# Shaping a minibinder for a thioredoxin-like domain

How can a small helical protein hold a surface that is partly greasy, partly charged and partly exposed backbone? The site on this target, a thioredoxin-like fold domain-containing protein from Eubacteriales, sets methionines and other nonpolar side chains beside a glutamate, an arginine and loops with polar groups.

Target sequence: MALFGFGKKKEESCGCTCSASAQCGCSCGSSSEQALVAVLGSGCKNCHTLWENMKQAAQELGLSEPVAYITDMEQIARSGVMSLPAVLVDGRVVSSGRVLSPADAAALLKKELG

Starting binder, 67 residues: GEIRELIDEADRRGPEAFRETLAELARRADDDRARSAARAAARLFDREGGTEEAHRRLVRLMRNYLL

In silico complex, binder last:
Amino acid sequence: MALFGFGKKKEESCGCTCSASAQCGCSCGSSSEQALVAVLGSGCKNCHTLWENMKQAAQELGLSEPVAYITDMEQIARSGVMSLPAVLVDGRVVSSGRVLSPADAAALLKKELG
Amino acid sequence: GEIRELIDEADRRGPEAFRETLAELARRADDDRARSAARAAARLFDREGGTEEAHRRLVRLMRNYLL
Repeated sequence: MALFGFGKKKEESCGCTCSASAQCGCSCGSSSEQALVAVLGSGCKNCHTLWENMKQAAQELGLSEPVAYITDMEQIARSGVMSLPAVLVDGRVVSSGRVLSPADAAALLKKELG
Repeated sequence: GEIRELIDEADRRGPEAFRETLAELARRADDDRARSAARAAARLFDREGGTEEAHRRLVRLMRNYLL
């Protein structure tokens, strides 16, 4: 019973995110940076190209959520990847070490989210 | 550059020296990204048990991230 201290904690510190203004109601942990689709990269050209292609694919599939671009080394390493750029879908590594074309990105997202 | 050399040294010296080499990189790098990456790698290496596998993964990741 007490082991779910994670169920509510946290922090309720609604502060951090809201951007700037109205705490969007941290009512919910609000601003998590957990995007459904994320691209992990160092900011190099190949990583940026992958991010653009993933955005295009997400738009093509009608996803309204933005594709995150994560460059923080610790977050990248926690995902378990060994090569960049990489793609996460729902927290799972679905591609690494490759730059997917827009068509390949769309097919990947259909398969993983479908 | 100096970062490349330090990463190559960390790869060559193996997991036993990895923490020391990362600490040196974190102290000597002029680039905030390199310093942060070295500190993160050291923490993650310890969390993964300091294994040879963790060493190889983090060296490869640092090369891809910083170079």

Every structure and effect on binding described here comes from computation, not experiment. Each design is made from, and compared with, the best so far, called the incumbent. Target residues are marked as such; all others belong to the binder.

## Ala41 to Val, Leu61 to Phe

Can a design with Ala41 to Val and Leu61 to Phe out-bind the starting one?

Prediction: No, it falls short. Leu61, on helix 4, rests against target Met73, Ala77 and Leu84, while Ala41, on helix 3, grazes target Met73. Both replacements add bulk, so crowding is plausible, but there is no reliable model of the complex to confirm it.

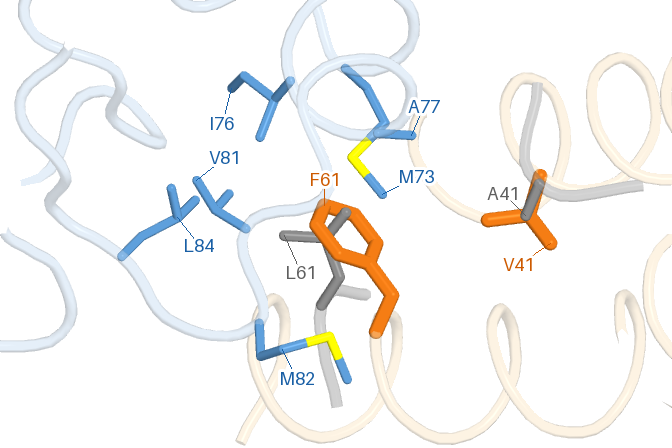
Leu61 to Phe and Ala41 to Val near target Met73, Ala77 and Leu84, with old side chains gray, new ones orange and target residues blue. These views use one predicted model apiece and draw its polar contacts as dashes; the discussion ignores those that don't recur across predictions.

## Arg60 to Thr, Asn64 to Tyr

Do Arg60 to Thr and Asn64 to Tyr raise, lower or preserve binding?

Prediction: They roughly preserve it, and the incumbent stays. Thr60 keeps little of arginine's contact with target Met82. Tyr64 trades a hydrogen bond to that residue's backbone for packing against target Ser83 and Leu84, so gains and losses may cancel.

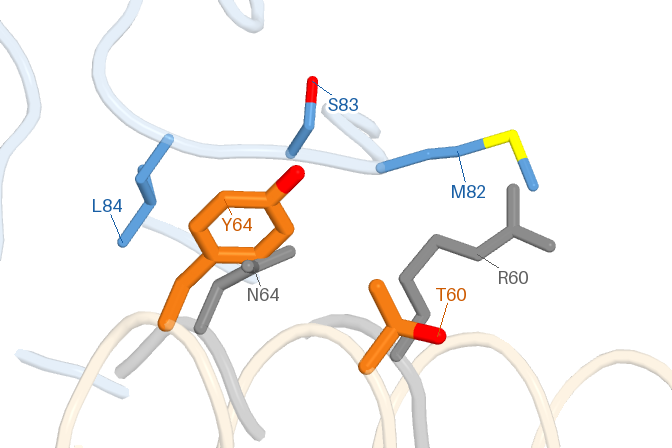
Asn64 to Tyr and Arg60 to Thr beside target Met82, Ser83 and Leu84.

## Arg33 to His, Leu58 to Phe, Tyr65 to Phe

Are these three substitutions together favourable or unfavourable for binding?

Prediction: Unfavourable. In the incumbent, Arg33 and Tyr65 hydrogen-bond to the backbones of target Ser42 and Thr71 respectively, and Leu58 brushes target Ala77. Histidine is shorter than arginine and phenylalanine lacks tyrosine's hydroxyl, so both bonds may suffer, though the new arrangement is uncertain.

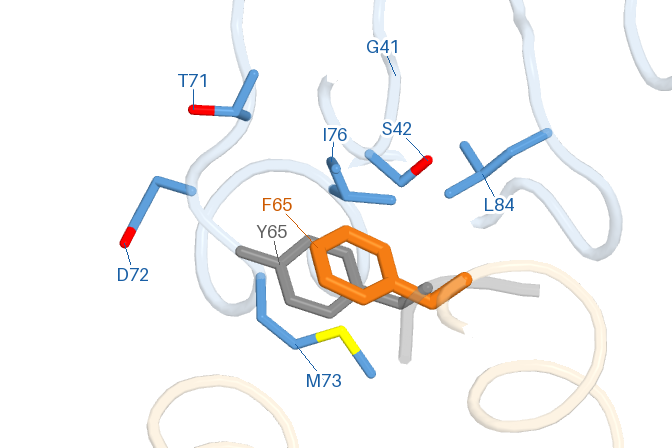
Tyr65 to Phe near target Ser42, Thr71 and Met73.

## Tyr65 to Ile

Would passing over Tyr65 to Ile mean missing a better binder?

Prediction: No, binding declines. Besides bonding to target Thr71, the tyrosine lies against target Ser42, Met73, Ile76 and Leu84. The variant cannot be placed with confidence, but the result suggests that a nonpolar side chain is not enough here.

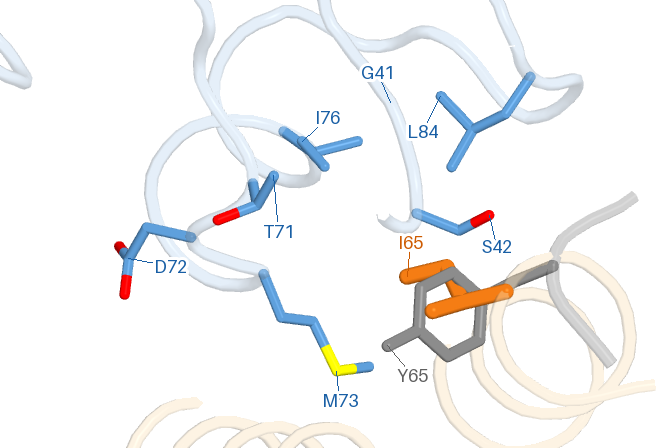
Tyr65 to Ile among target Met73, Ile76 and Leu84.

## Tyr65 to Asn

Can the Tyr65 to Asn variant bind more tightly than the incumbent?

Prediction: No, it falls far short, and no dependable bound structure emerges. Asparagine can form hydrogen bonds, but probably lacks both the reach to target Thr71 and the ring's broad packing surface.

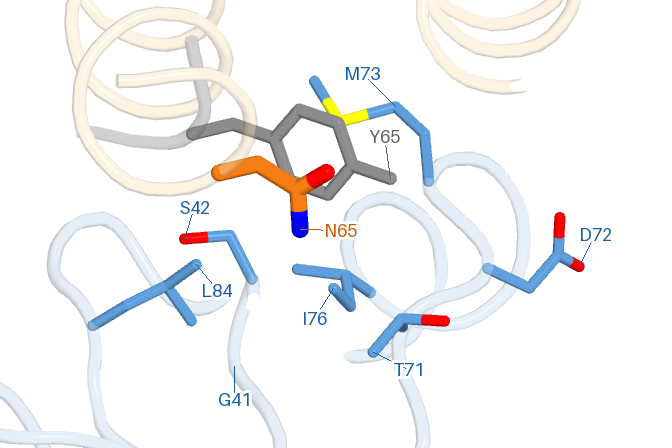
Tyr65 to Asn near target Ser42, Thr71 and Ile76.

## Glu16 to Arg, Asn64 to Gln

Is binding raised, lowered or preserved by Glu16 to Arg with Asn64 to Gln?

Prediction: Raised, and both substitutions carry forward. Asn64 bonds to the backbone of target Met82; the longer Gln64 instead bonds to target Ser83, lies against it, and bonds to the backbone of target Leu84. Nearby contacts shift too: Arg57 gains a bond to the backbone of target Val81, and Leu61 leaves target Met73 and Ala77 for Ser83. Position 16, on helix 2, has no lasting target contact, so glutamine is the likelier cause, though it is not tested alone.

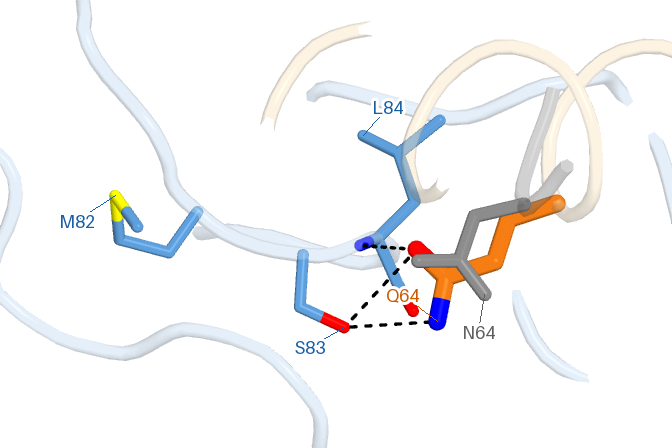
Asn64 to Gln beside target Met82, Ser83 and Leu84.

## Ala40 to Asn

Is Ala40 to Asn favourable or unfavourable for binding?

Prediction: Strongly unfavourable. Ala40, on helix 3, sits against target Met73 and Glu74, whereas asparagine only skims them. A larger, polar group seems ill suited to this close approach.

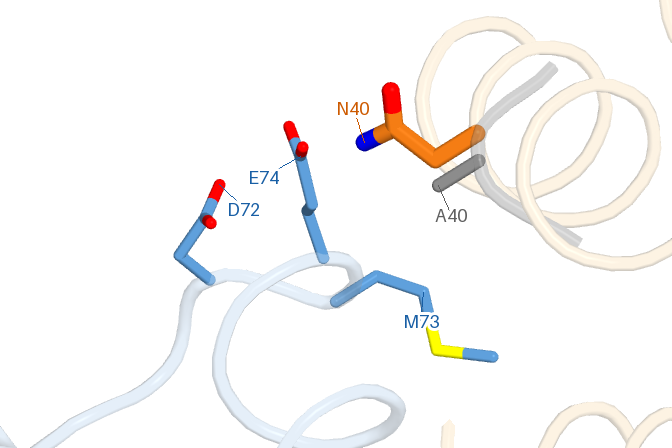
Ala40 to Asn facing target Asp72, Met73 and Glu74.

## Ala40 to Val, Tyr65 to Thr

Would discarding Ala40 to Val with Tyr65 to Thr cost us a better binder?

Prediction: No, binding drops sharply. Val40 keeps contact with target Glu74 but loses target Met73. Thr65 hardly reaches the surface that tyrosine covers and makes no bond to target Thr71, while Arg33 loses its bond to target Ser42. Either substitution could contribute.

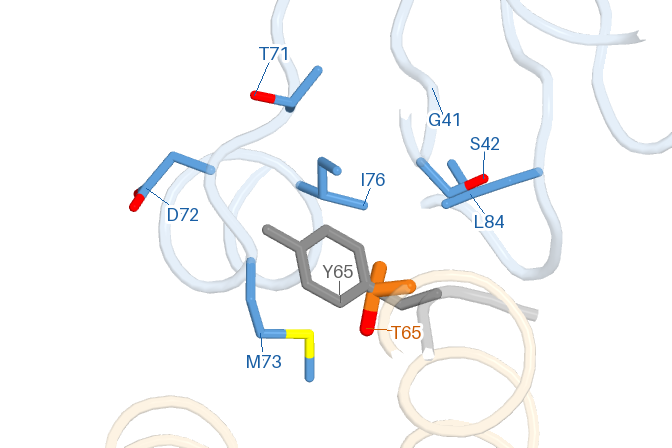
Tyr65 to Thr near target Ser42, Thr71 and Met73.

## Leu58 to Pro

Can the Leu58 to Pro variant out-bind the incumbent?

Prediction: No, it is far weaker. The faint contact with target Ala77 disappears, as does the bond from neighbouring Arg57 to that residue's backbone. Proline lacks the amide hydrogen that helices rely on, so it probably distorts helix 4.

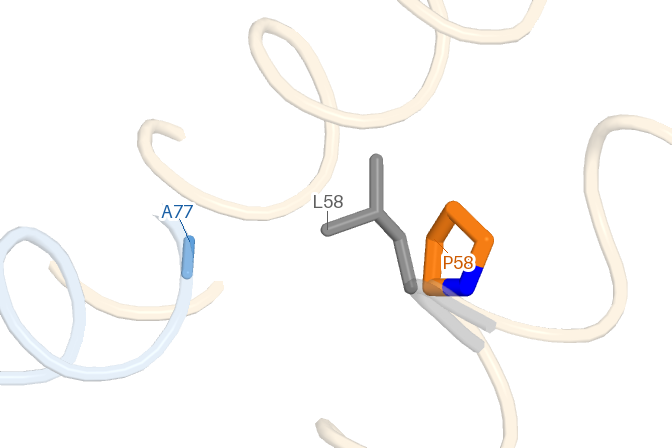
Leu58 to Pro opposite target Ala77.

## Gly1 to Ser, Arg16 to Glu, Gln64 to Asn

Does this trio of substitutions raise, lower or preserve binding?

Prediction: It lowers it. Asn64 returns to the backbone of target Met82, giving up the hydrogen bonds to target Ser83 and Leu84, and Arg57 loses its bond to target Val81. Positions 1 and 16 make no stable target contact, which again points to glutamine's reach without isolating it.

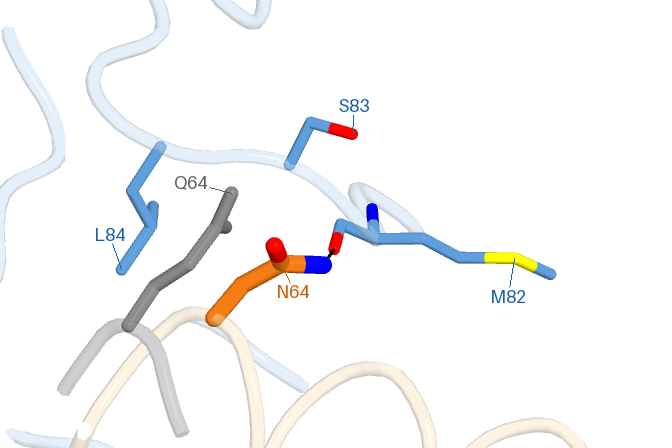
Gln64 to Asn beside target Met82, Ser83 and Leu84.

## Glu48 to Asp, Leu61 to Val, Tyr65 to Phe

Is this combination favourable or unfavourable for binding?

Prediction: Unfavourable. Phe65 still lies against target Ser42, Met73 and Ile76 but cannot make tyrosine's bond to target Thr71. Val61 meets target Met73 instead of Ser83, Asp48 loses a slight touch on target Ala77, and Gln64 loses its bond to target Ser83. The missing hydroxyl is one suspect among several.

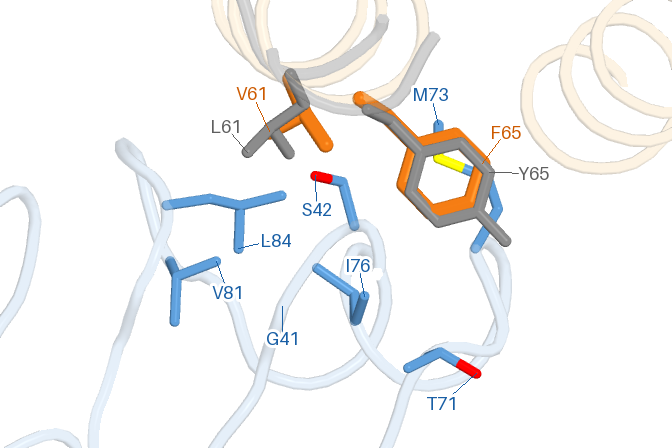
Tyr65 to Phe and Leu61 to Val near target Thr71, Met73 and Ile76.

## Leu44 to Val

Would passing over Leu44 to Val mean missing a better binder?

Prediction: Yes, it binds better and becomes the incumbent. Leu44, on helix 3, contacts target Ala77 and Arg78, while valine keeps only the former. The smaller side chain may fit more comfortably, but the contacts alone do not explain the gain.

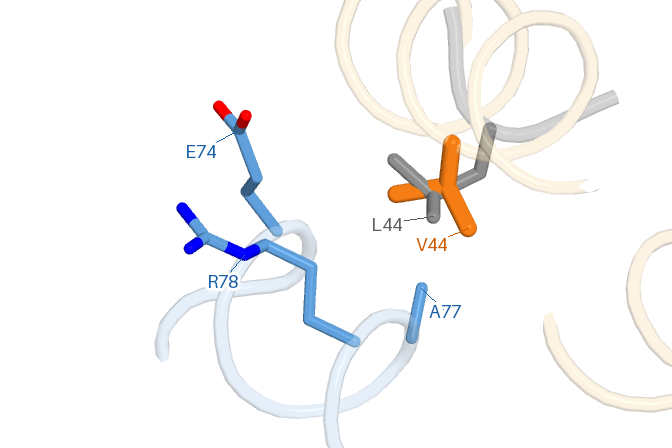
Leu44 to Val facing target Glu74, Ala77 and Arg78.

## Ala37 to Leu, Val44 to Ala

Can a design with Ala37 to Leu and Val44 to Ala out-bind the incumbent?

Prediction: No, it falls far short. Position 37 meets target Met73 either way, but Ala44 scarcely reaches target Ala77. Alanine may be too small at 44, leucine too large at 37, or both.

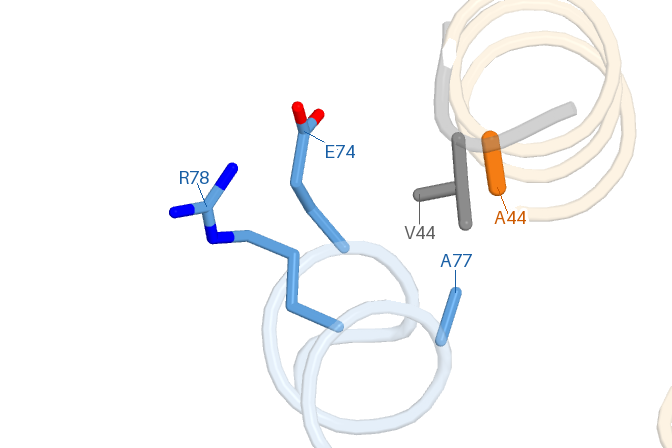
Val44 to Ala facing target Glu74, Ala77 and Arg78.

## Arg57 to Phe, Gln64 to Arg, Tyr65 to Phe

Do these helix 4 substitutions raise, lower or preserve binding?

Prediction: They lower it greatly. All three original side chains hydrogen-bond to the target's backbone: Arg57 at target Ala77 and Val81, Gln64 at target Leu84, and Tyr65 at target Thr71. Phenylalanine rings cannot replace such bonds, a likely reason, although no trustworthy complex is available to inspect.

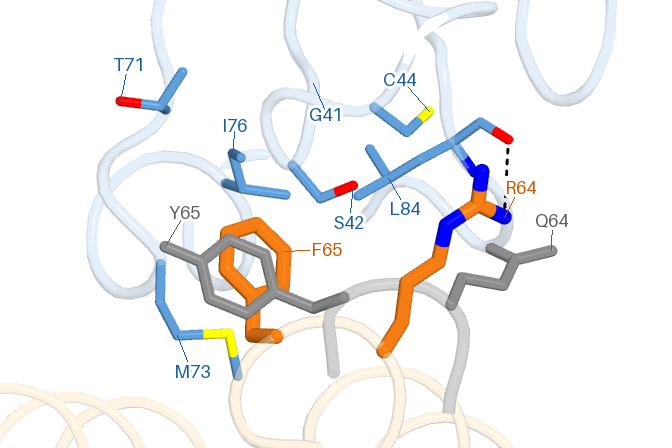
Tyr65 to Phe and Gln64 to Arg near target Ser42, Thr71 and Leu84.

## Arg33 to Asn, Tyr65 to Ser

Is Arg33 to Asn with Tyr65 to Ser favourable or unfavourable for binding?

Prediction: Strongly unfavourable. Asn33 loses the bond to the backbone of target Ser42. Ser65 only grazes target Ser42 and Met73 and misses target Thr71, suggesting that a hydroxyl does little without the ring that positions it.

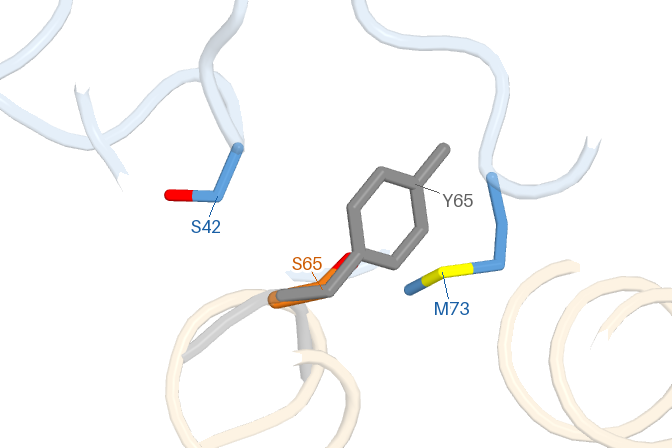
Tyr65 to Ser near target Ser42 and Met73, with the old binder laid onto the new pose.

## Ala37 to Val, Arg43 to Tyr, Glu48 to Lys

Would setting aside these helix 3 substitutions mean losing a better binder?

Prediction: No, binding declines steeply. Tyr43 lies against target Glu74 and Arg78 but forfeits arginine's salt bridge to that glutamate. Val37 still meets target Met73, and Lys48 loses a marginal contact with target Ala77. The lost charge pair is a plausible cause, as is added bulk at 37.

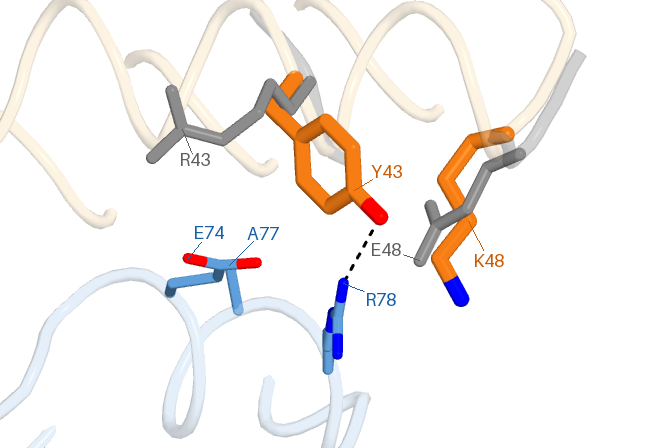
Arg43 to Tyr and Glu48 to Lys near target Glu74, Ala77 and Arg78.

## Leu6 to Ile, Thr21 to Ile, Leu67 to Gln

Can a design with these three substitutions out-bind the incumbent?

Prediction: Yes, it can, and all three carry forward. They lie in helix 1, helix 2 and the chain's tail, with no persistent target contact before or after. The contacts do not explain the gain; an effect on the binder's own fold is possible.

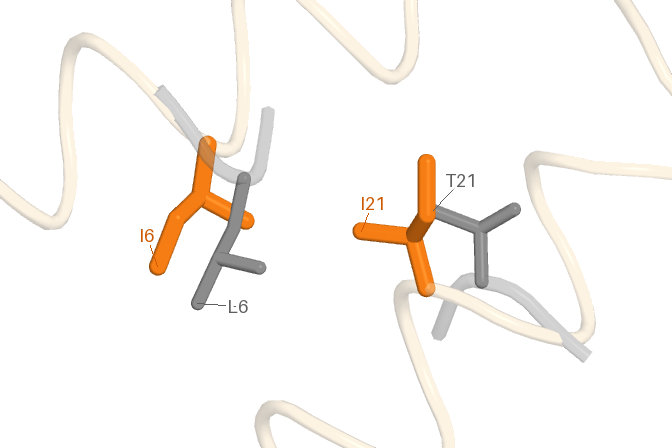
Leu6 to Ile and Thr21 to Ile, with no target residue close enough to draw.

## Gly1 to Ser, Glu2 to Met, Glu5 to Arg, Asp46 to Glu

Is binding raised, lowered or preserved by these four substitutions?

Prediction: Raised, and this design becomes the incumbent. Neither the old nor the new residues, at the chain's start and in helices 1 and 3, engage the target consistently. Altered net charge or helix stability might matter, but the contacts offer no explanation.

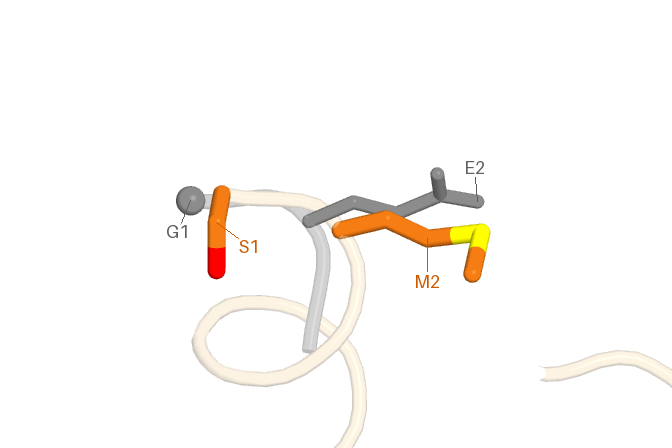
Gly1 to Ser and Glu2 to Met, with the old binder laid onto the new pose and no target residue close enough to draw.

## Arg33 to Phe, Tyr65 to Asn

Is Arg33 to Phe with Tyr65 to Asn favourable or unfavourable for binding?

Prediction: Strongly unfavourable. The side chains that bond to the backbones of target Ser42 and Thr71 are both replaced, and the binder's placement becomes uncertain. Asn65 alone is very costly in the starting design, so it may account for much of this loss.

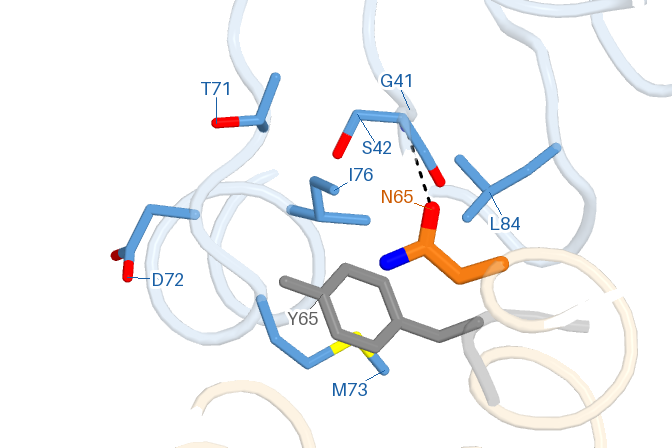
Tyr65 to Asn near target Ser42, Thr71 and Met73.

## What does this target want from a binder?

The best design overall is: SMIRRIIDEADRRGPRAFREILAELARRADDDRARSAARAAARVFEREGGTEEAHRRLVRLMRQYLQ

It carries Gly1 to Ser, Glu2 to Met, Glu5 to Arg, Leu6 to Ile, Glu16 to Arg, Thr21 to Ile, Leu44 to Val, Asp46 to Glu, Asn64 to Gln and Leu67 to Gln. It is predicted to bind far better than the start, through a confidently modelled interface on helices 3 and 4.

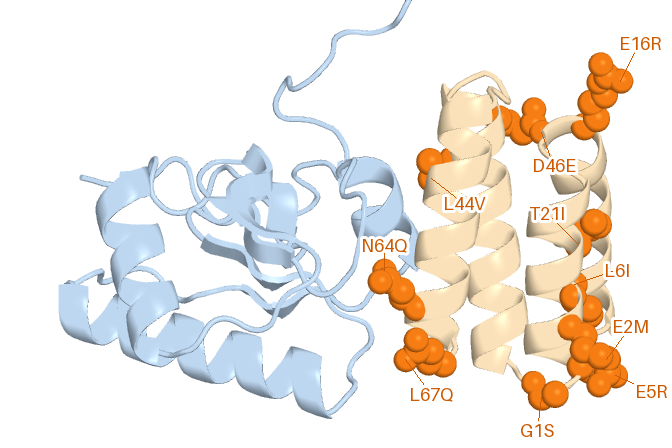
The whole final complex, with the target pale blue, the binder pale orange and side chains that differ from the start as orange spheres.

The predictions favour long side chains that hydrogen-bond to the target's backbone. The clearest case is Tyr65, which bonds to target Thr71 while covering target Ser42, Met73, Ile76 and Leu84; every design replacing it fares worse. Gln64 reaches target Ser83 and Leu84, Arg57 reaches target Ala77 and Val81, and Arg33 reaches target Ser42, though none of these is varied alone. Leu61 adds packing against target Val81, Ser83 and Leu84.

Against the target's helix, the predictions favour compact nonpolar residues: Ala37 and Ala40 on target Met73, and Val44 on target Ala77, with Arg43 pairing with target Glu74. They argue against asparagine at 40, proline within helix 4, and combinations that enlarge those alanines or remove the salt bridge. Positions away from the interface also deserve attention, since changes there can improve predicted binding without touching the target.